The surface that this nanobody covered on a bacterial DUF5615 domain-containing protein took in a helix and the strands and loops beside it, with hydrophobic side chains lying among charged ones. All structures and binding outcomes described here were predicted by computation, and none was measured in an assay.

Target sequence: MKLLFDHNLSHRLLHALQSEYPDSQHVRNIGLAEASDEAIWRHAIQQGFTIITKDADFHQRSFLFGHPPKVVWIRCGNCSTAAIE

Starting nanobody: QVQLVESGGGLVQPGGSLRLSCVASGFSSDGYFMNWFRQAPGKEREFVAGVISPLDPPYYADSVKGRFTVSRDDAKNTVYLQMNSLKPEDTGVYYCKRVDLESGEALWGQGTQVTVSS

Here is the predicted structure of the unmutated complex.
């Protein structure tokens, strides 16, 4: 499984998770930091990423369009989290 | 101030079961990965199983699929590893690792010894 972290998540996650998820990326490191959500979505489909995001738009897209890509939606705040397949 | 404490290791016979716990304390947690690793003598640490908070399905190394189950109790900040059908090759020190999704900081527990031997 390879992960794509959106701009709201620390790019340090790649190093911290290198042994678990060695092919994962952050949008900042692949030139998508200022890309639209649509561009990120298409990239995730093409490259086989699971999107890790705090952005409700990716959650809503996953609900409307299904997978691929899988989306793990992380709500901001101290305890509300949801996974989307 | 942030700690991970593993427990539940021990000596069991082949085919036996153990349940490991990893208790996290001192976090103001928004989201995290919680992963189990193990290290046999003379080998590198290897990934065993893990979860992402929020509730992504658990992810397992091929060597443990069908035998191990990860679960968690977010109210107690605890992640469990249920190990069934244990084999001698499962012997090692089991570590939990937490990666904070906000900061990307990784923290390791001290480890708990699991020995599978007749």
């Amino acid at each position: 499984m390879k992960l794509l972290f959106d701009h709201n998540l620390s790019h340090r996650l790649l190093h911290a998770l290198q042994s678990e998820y060695p092919d994962s990326q952050h949008v900042r490191n692949i030139g998508l930091a200022e890309a639209s959500d649509e561009a990120i979505w298409r990239h995730a489909i093409q490259q086989g990423f699971t999107i890790i995001t705090k952005d409700a738009d990716f959650h809503q897209r996953s609900f409307l369009f299904g997978h691929p890509p899988k989306v793990v939606w992380i709500r901001c705040g101290n305890c509300s989290t949801a996974a989307i397949e | 101030q942030v700690q991970l404490v593993e427990s539940g290791g021990g000596l069991v016979q082949p085919g036996g079961s153990l349940r490991l716990s990893c208790v996290a304390s001192g976090f103001s947690s928004d989201g995290y990965f919680m992963n189990w690793f193990r290290q046999a003598p003379g080998k590198e640490r290897e990934f065993v199983a893990g979860v992402i908070s929020p509730l992504d399905p658990p992810y397992y190394a091929d060597s443990v699929k069908g035998r191990f189950t990860v679960s968690r109790d977010d109210a107690k900040n605890t992640v469990y590893l249920q190990m069934n059908s244990l084999k001698p090759e499962d012997t090692g020190v089991y570590y939990c690792k937490r990666v904070d999704l906000e900061s990307g900081e990784a923290l390791w527990g001290q480890g708990t010894q699991v020995t599978v031997s007749s």

Residues are numbered sequentially along each chain, not by an antibody scheme. Mutations always belong to the binder, and each variant was compared with the parent sequence, meaning the best design up to that point.

In D30G/S53G/K97R, D30 and S53 had only grazed the target, whereas K97 in CDR3 had formed a salt bridge with target E20 and a hydrogen bond to the backbone of target A16. With these mutations predicted affinity fell. The variant had no reliable pose. Arginine kept the charge but may have fitted the lysine's niche poorly, or the glycines may have loosened their loops.

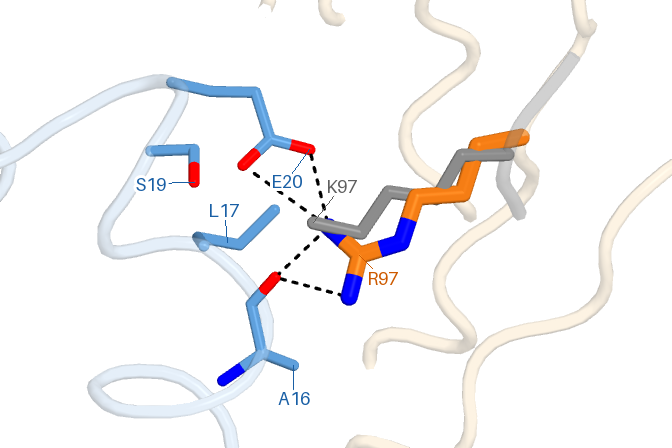
K97R near target A16 and E20, with the old side chain gray, the new one orange and target residues blue. The close-ups each come from a single predicted structure, whose polar contacts are dashed; only those that persist from model to model count as bonds in the text.

L101M/E102Q/G104Q altered CDR3, where L101 had rested against target L13 and I74, E102 had paired with target K54, and G104 had skimmed the helix. Modelled binding moved downward. No dependable complex emerged, so loss of the charge pair was only one possible cause.

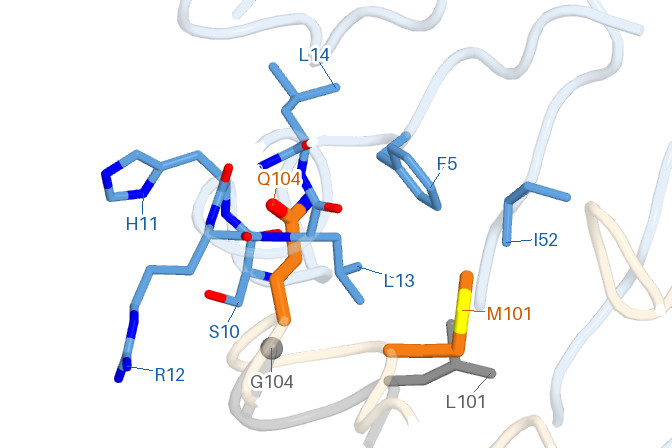
L101M and G104Q, overlaid on the parent pose, near target S10, R12 and L13.

G31D/L101I/E102D changed the same leucine and glutamate conservatively, along with G31 in CDR1, which had no steady partner. The modelled complex suggested about the same binding, and the parent sequence was kept. D31 and I101 both met target I74, and D102 retained the salt bridge to target K54, although binder P54 left target T81. Preserving hydrophobicity and charge probably made the CDR3 changes tolerable.

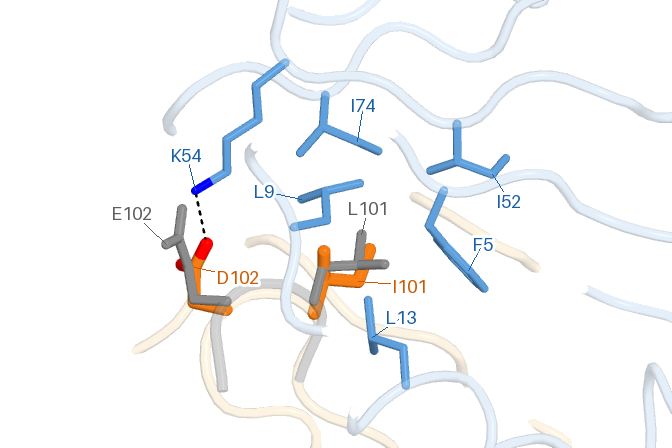
L101I and E102D beside target L13, K54 and I74.

In D100A/L101V/G104L, the leucine on target L13 and I74 was shortened, and two residues that had brushed the helix were replaced. Predicted binding appeared essentially unaffected, and the variant was not adopted. The pose shifted, with V101 on target I74 and L104 against target S10, R12 and L13. Binder F33 traded target Y21 for I74, and binder P54 lost target T81, so gains and losses may have cancelled.

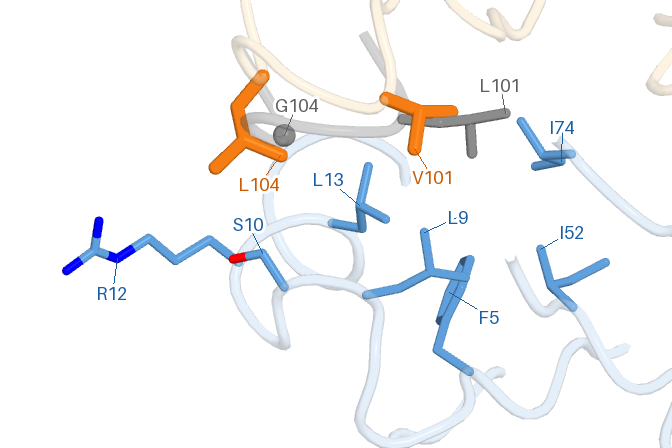
L101V and G104L with target S10, R12, L13 and I74.

L55A/Y59Q/L101R replaced two CDR2 residues, L55 on target A83 and Y59 on target Y21, together with the leucine facing target L13 and I74. The combination was a predicted loss for binding. The nanobody could not be placed with confidence. A charge among hydrophobic side chains would be costly, though reduced CDR2 packing could also have contributed.

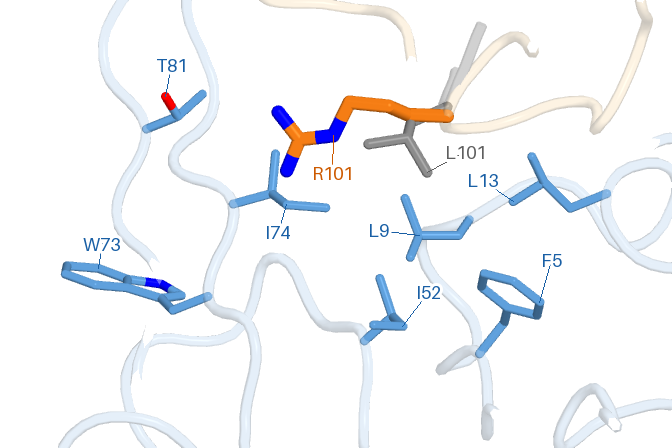
L101R, overlaid on the parent pose, among target F5, L9, L13 and I74.

D30L/F33Q/L101R combined that arginine with changes to the peripheral D30 and to F33, whose ring had nestled among target L3, F5, L17 and Y21. This variant's computed grip was looser than the parent's. Its pose was uncertain, plausibly because two nonpolar contacts had been handed to side chains that prefer water.

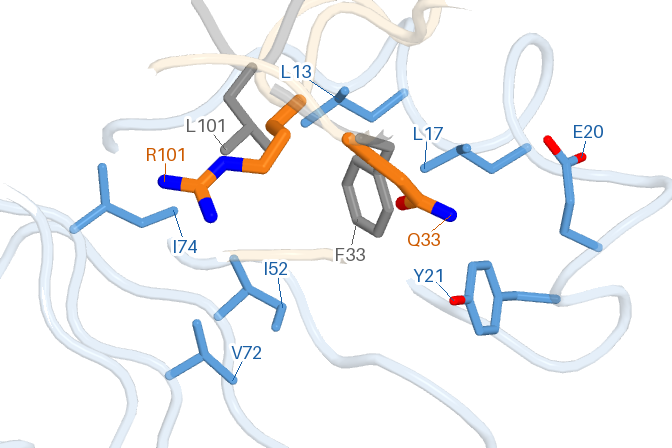
F33Q and L101R, overlaid on the parent pose, near target L13, L17, Y21 and I74.

S29G/F33I/V99M exchanged the same ring for an aliphatic group, lengthened V99, which had lain against target A16 and L17, and replaced the unengaged S29. Through these changes the expected affinity fell. Again no pose could be trusted. Hydrophobicity alone was apparently insufficient, perhaps because shape mattered at position 33 or 99.

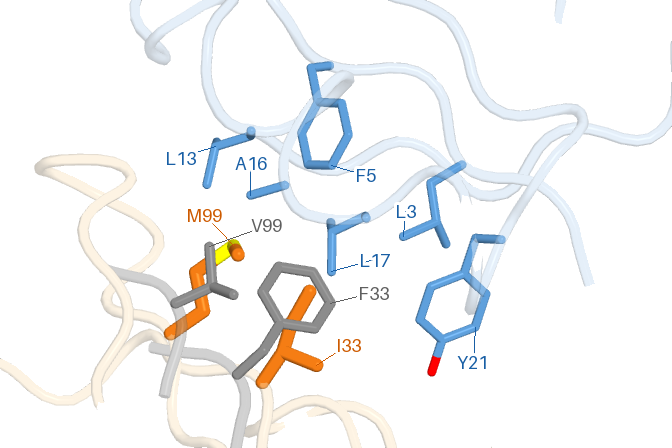
F33I and V99M with target L3, F5, A16, L17 and Y21.

G31N/Y59D/L101I gave the unpartnered G31 a side chain, removed the tyrosine on target Y21, and reshaped the leucine on target L13 and I74. Per the model, binding moved upward, and this variant became the parent sequence. N31 lay against target I74 and hydrogen-bonded to the backbone of target R75. D59 met target M1 and I101 held target I74, while binder P54 left target T81. The new hydrogen bond, absent with the earlier aspartate at 31, was a plausible contributor, but its effect could not be separated from that of Y59D.

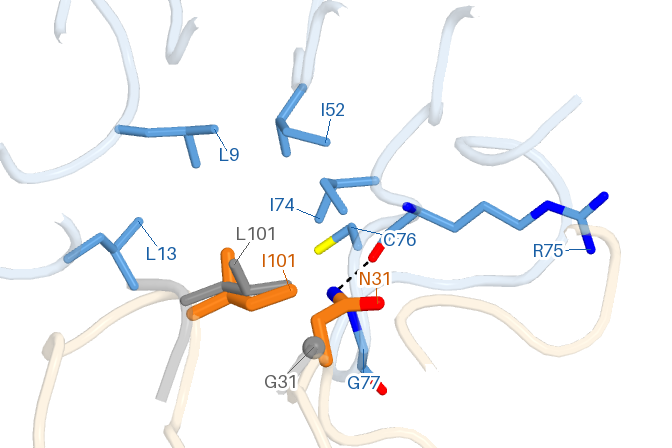
L101I and G31N beside target L9, I74 and R75.

In D56G/G104A/A106V, D56 had leaned on target V72, G104 had skimmed target R12, L13 and A16, and A106 had made no lasting contact. The modelled complex suggested tighter binding, and all three mutations were carried forward. A104 now packed against target R12 and L13, and V106 reached target A16, while G56 only grazed target V72. Small nonpolar additions may have filled space along the helix, and removing a carboxylate from beside a valine may also have helped.

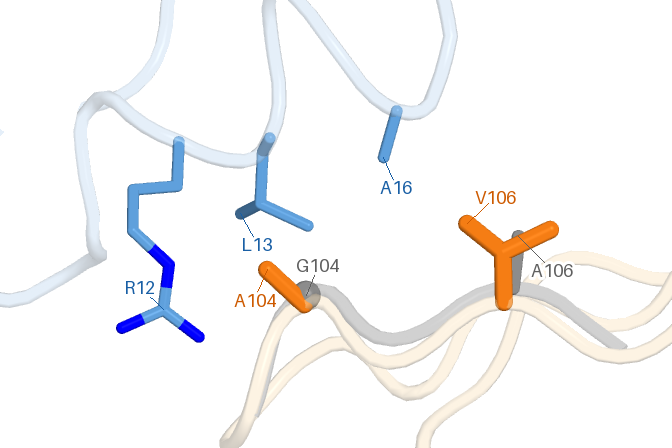
G104A and A106V along target R12, L13 and A16.

F33Y/D100F/S103Y added a hydroxyl to the ring in the target's hydrophobic patch. It also replaced D100, which had brushed target L13, and S103, whose backbone had hydrogen-bonded to target R12. In the presence of these mutations, predicted binding appeared greatly diminished. Y33 lost target F5 and Y103 lacked the backbone bond, although binder D59 gained a hydrogen bond to target Y21. A poorly accommodated hydroxyl and added bulk in CDR3 were both credible causes.

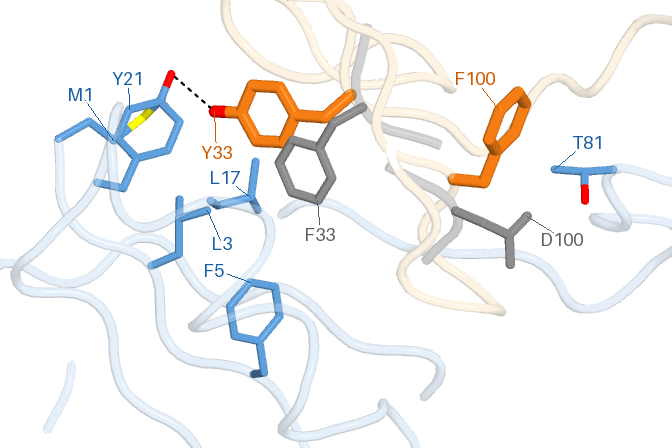
F33Y and D100F with target L3, F5, L17 and Y21.

In S28M/I52Y/V106S, S28 had lain at the fringe near target N78, binder I52 had contacted target V72, and V106 had covered target A16. The set was a large predicted loss for binding. The pose shifted, Y52 met target M1 instead, and binder F33 lost target F5. Neither M28 nor S106 held a steady contact. The bulky tyrosine may have displaced the nanobody from its seat.

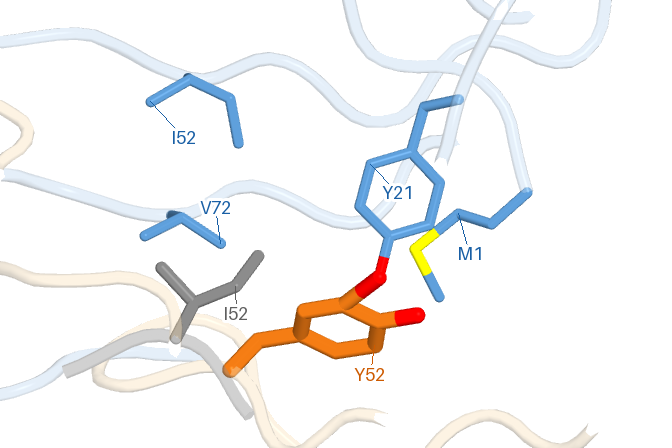
Binder mutation I52Y near target M1, Y21 and V72.

S28L/L55R/V106A again changed the fringe serine and the valine on target A16, along with L55, which by now had no stable partner. The variant's modelled grip was neither appreciably tighter nor looser, and the parent sequence stayed. L28 and A106 made no steady contact, and R55 merely brushed target V72. Unless the other mutations compensated, the valine's contact was worth little.

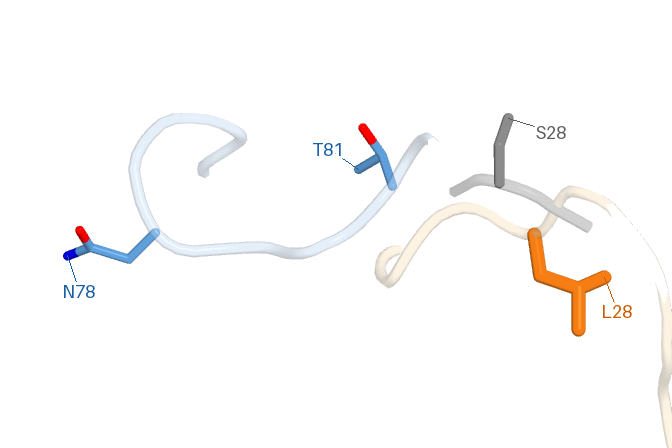
S28L with target N78 and T81.

G56D/D59Y/V106A restored three starting residues, where G56 had grazed target V72, D59 had met target M1, and V106 had touched target A16. With the binder so modified, predicted affinity fell. Yet D56 regained target V72, and Y59 packed against target M1 and Y21 and hydrogen-bonded to the former's backbone, while A106 lost the helix. The contacts did not readily explain the result. Since V106A had been tolerated in other company, the CDR2 reversions seemed the likelier cause.

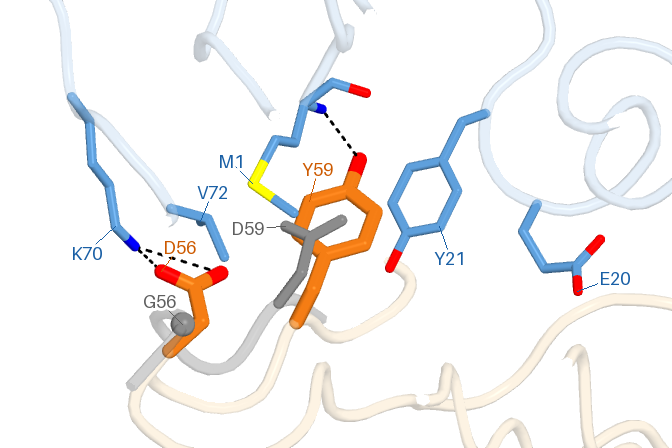
D59Y and G56D beside target M1, Y21 and V72.

S29N/D30K/K97Y changed two CDR1 residues loosely adjoining target N78, and the lysine that had engaged target E20 and A16. Computed binding moved sharply downward. No convincing pose was found. Tyrosine could not supply the salt bridge, a likely explanation, although the charge reversal at position 30 remained a possible factor.

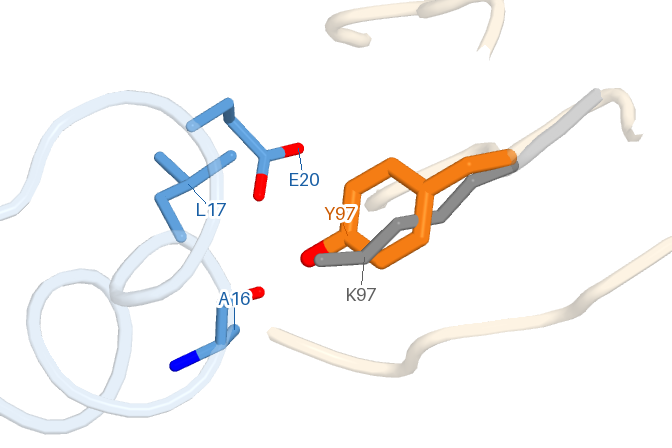
K97Y, overlaid on the parent pose, near target A16, L17 and E20.

In S53D/P57M/I101S, S53 had brushed target I74, P57 had lightly touched target M1 and V72, and I101 had sat against target L9 and I74. The modelled complex suggested much looser binding. M57 packed against target M1 and V72, and binder I52 gained target M1 and Y21. However, S101 kept only target I74, and binder F33 lost target L3, F5 and Y21. Extra CDR2 packing apparently could not repay a weakened hydrophobic center.

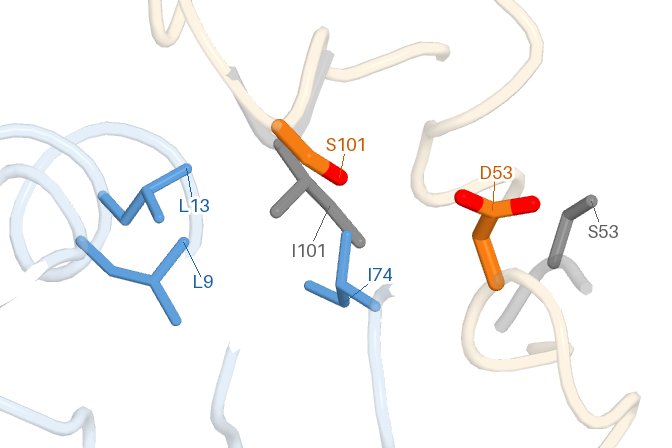
I101S and S53D with target L9, L13 and I74.

S29F/F33Y/E102L altered the serine near target N78, the ring on target L3, F5, L17 and Y21, and the glutamate paired with target K54. With these mutations present, predicted binding appeared far weaker. Y33 retained only target L17, L102 could form no salt bridge, and binder N31 lost target I74 and R75, though binder D59 gained target Y21. Both F33Y variants thus lost target F5, which cast suspicion on the hydroxyl without isolating it.

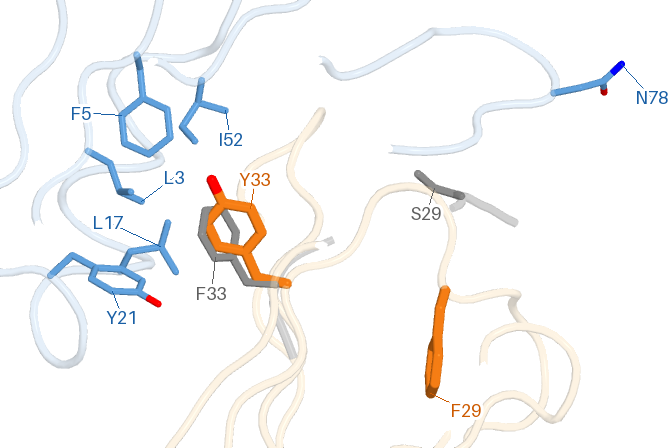
F33Y and S29F with target F5, L17, Y21 and N78.

L55G/P57L/S103T replaced the unengaged L55, the proline that had skimmed target M1 and V72, and the serine bonded through its backbone to target R12. The combination was a predicted gain for binding and became the parent sequence. L57 packed against target M1 and K70, T103 kept the backbone bond, and G55 had no steady partner. Binder P54 also gained target V72 and I74, and binder D59 gained target Y21. Adding a glycine and removing a proline may have let CDR2 settle closer, with leucine suiting the nonpolar stretches of methionine and lysine.

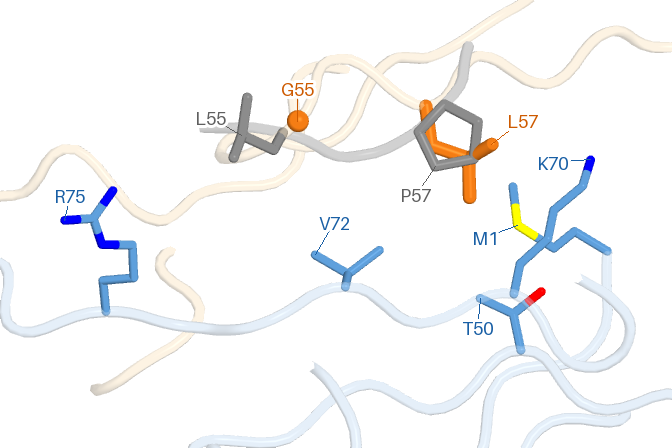
P57L and L55G near target M1, K70 and V72.

That variant was the best overall and was predicted to bind far better than the starting nanobody. It carried G31N/L55G/D56G/P57L/Y59D/L101I/S103T/G104A/A106V.

Final sequence: QVQLVESGGGLVQPGGSLRLSCVASGFSSDNYFMNWFRQAPGKEREFVAGVISPGGLPDYADSVKGRFTVSRDDAKNTVYLQMNSLKPEDTGVYYCKRVDIETAEVLWGQGTQVTVSS

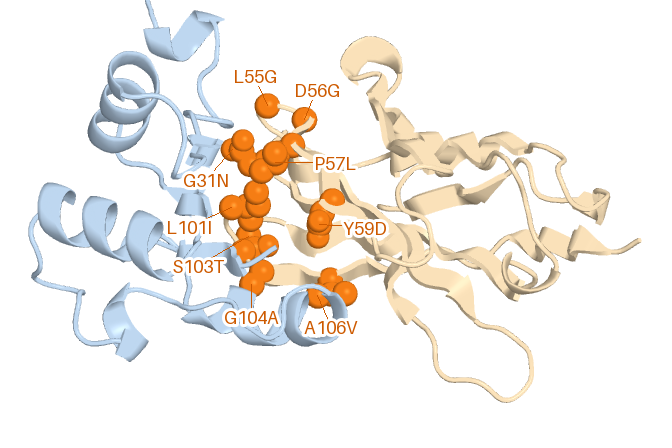
The whole final complex, with the target pale blue, the binder pale orange and side chains that differ from the start as orange spheres.

The predictions favored a binder with a well-fitted hydrophobic center: phenylalanine at 33 against target L3, F5, L17 and Y21, valine at 99 against target A16 and L17, and a branched aliphatic residue at 101 against target I74. Around that center, they favored lysine at 97 for target E20, which binder N35, F37 and F47 also contacted, an acid at 102 for target K54, and asparagine at 31 for the backbone of target R75. Small nonpolar residues suited 104 and 106 along the helix, though valine at 106 seemed dispensable. The preferred CDR2 combined I52, P54 and L57 with glycines at 55 and 56 and aspartate at 59.

The predictions disfavored variants that replaced F33 or K97, even conservatively, put a polar or charged residue at 101, neutralized 102, or placed tyrosine at 52. Because every variant carried several mutations, these preferences remained inferences from combinations.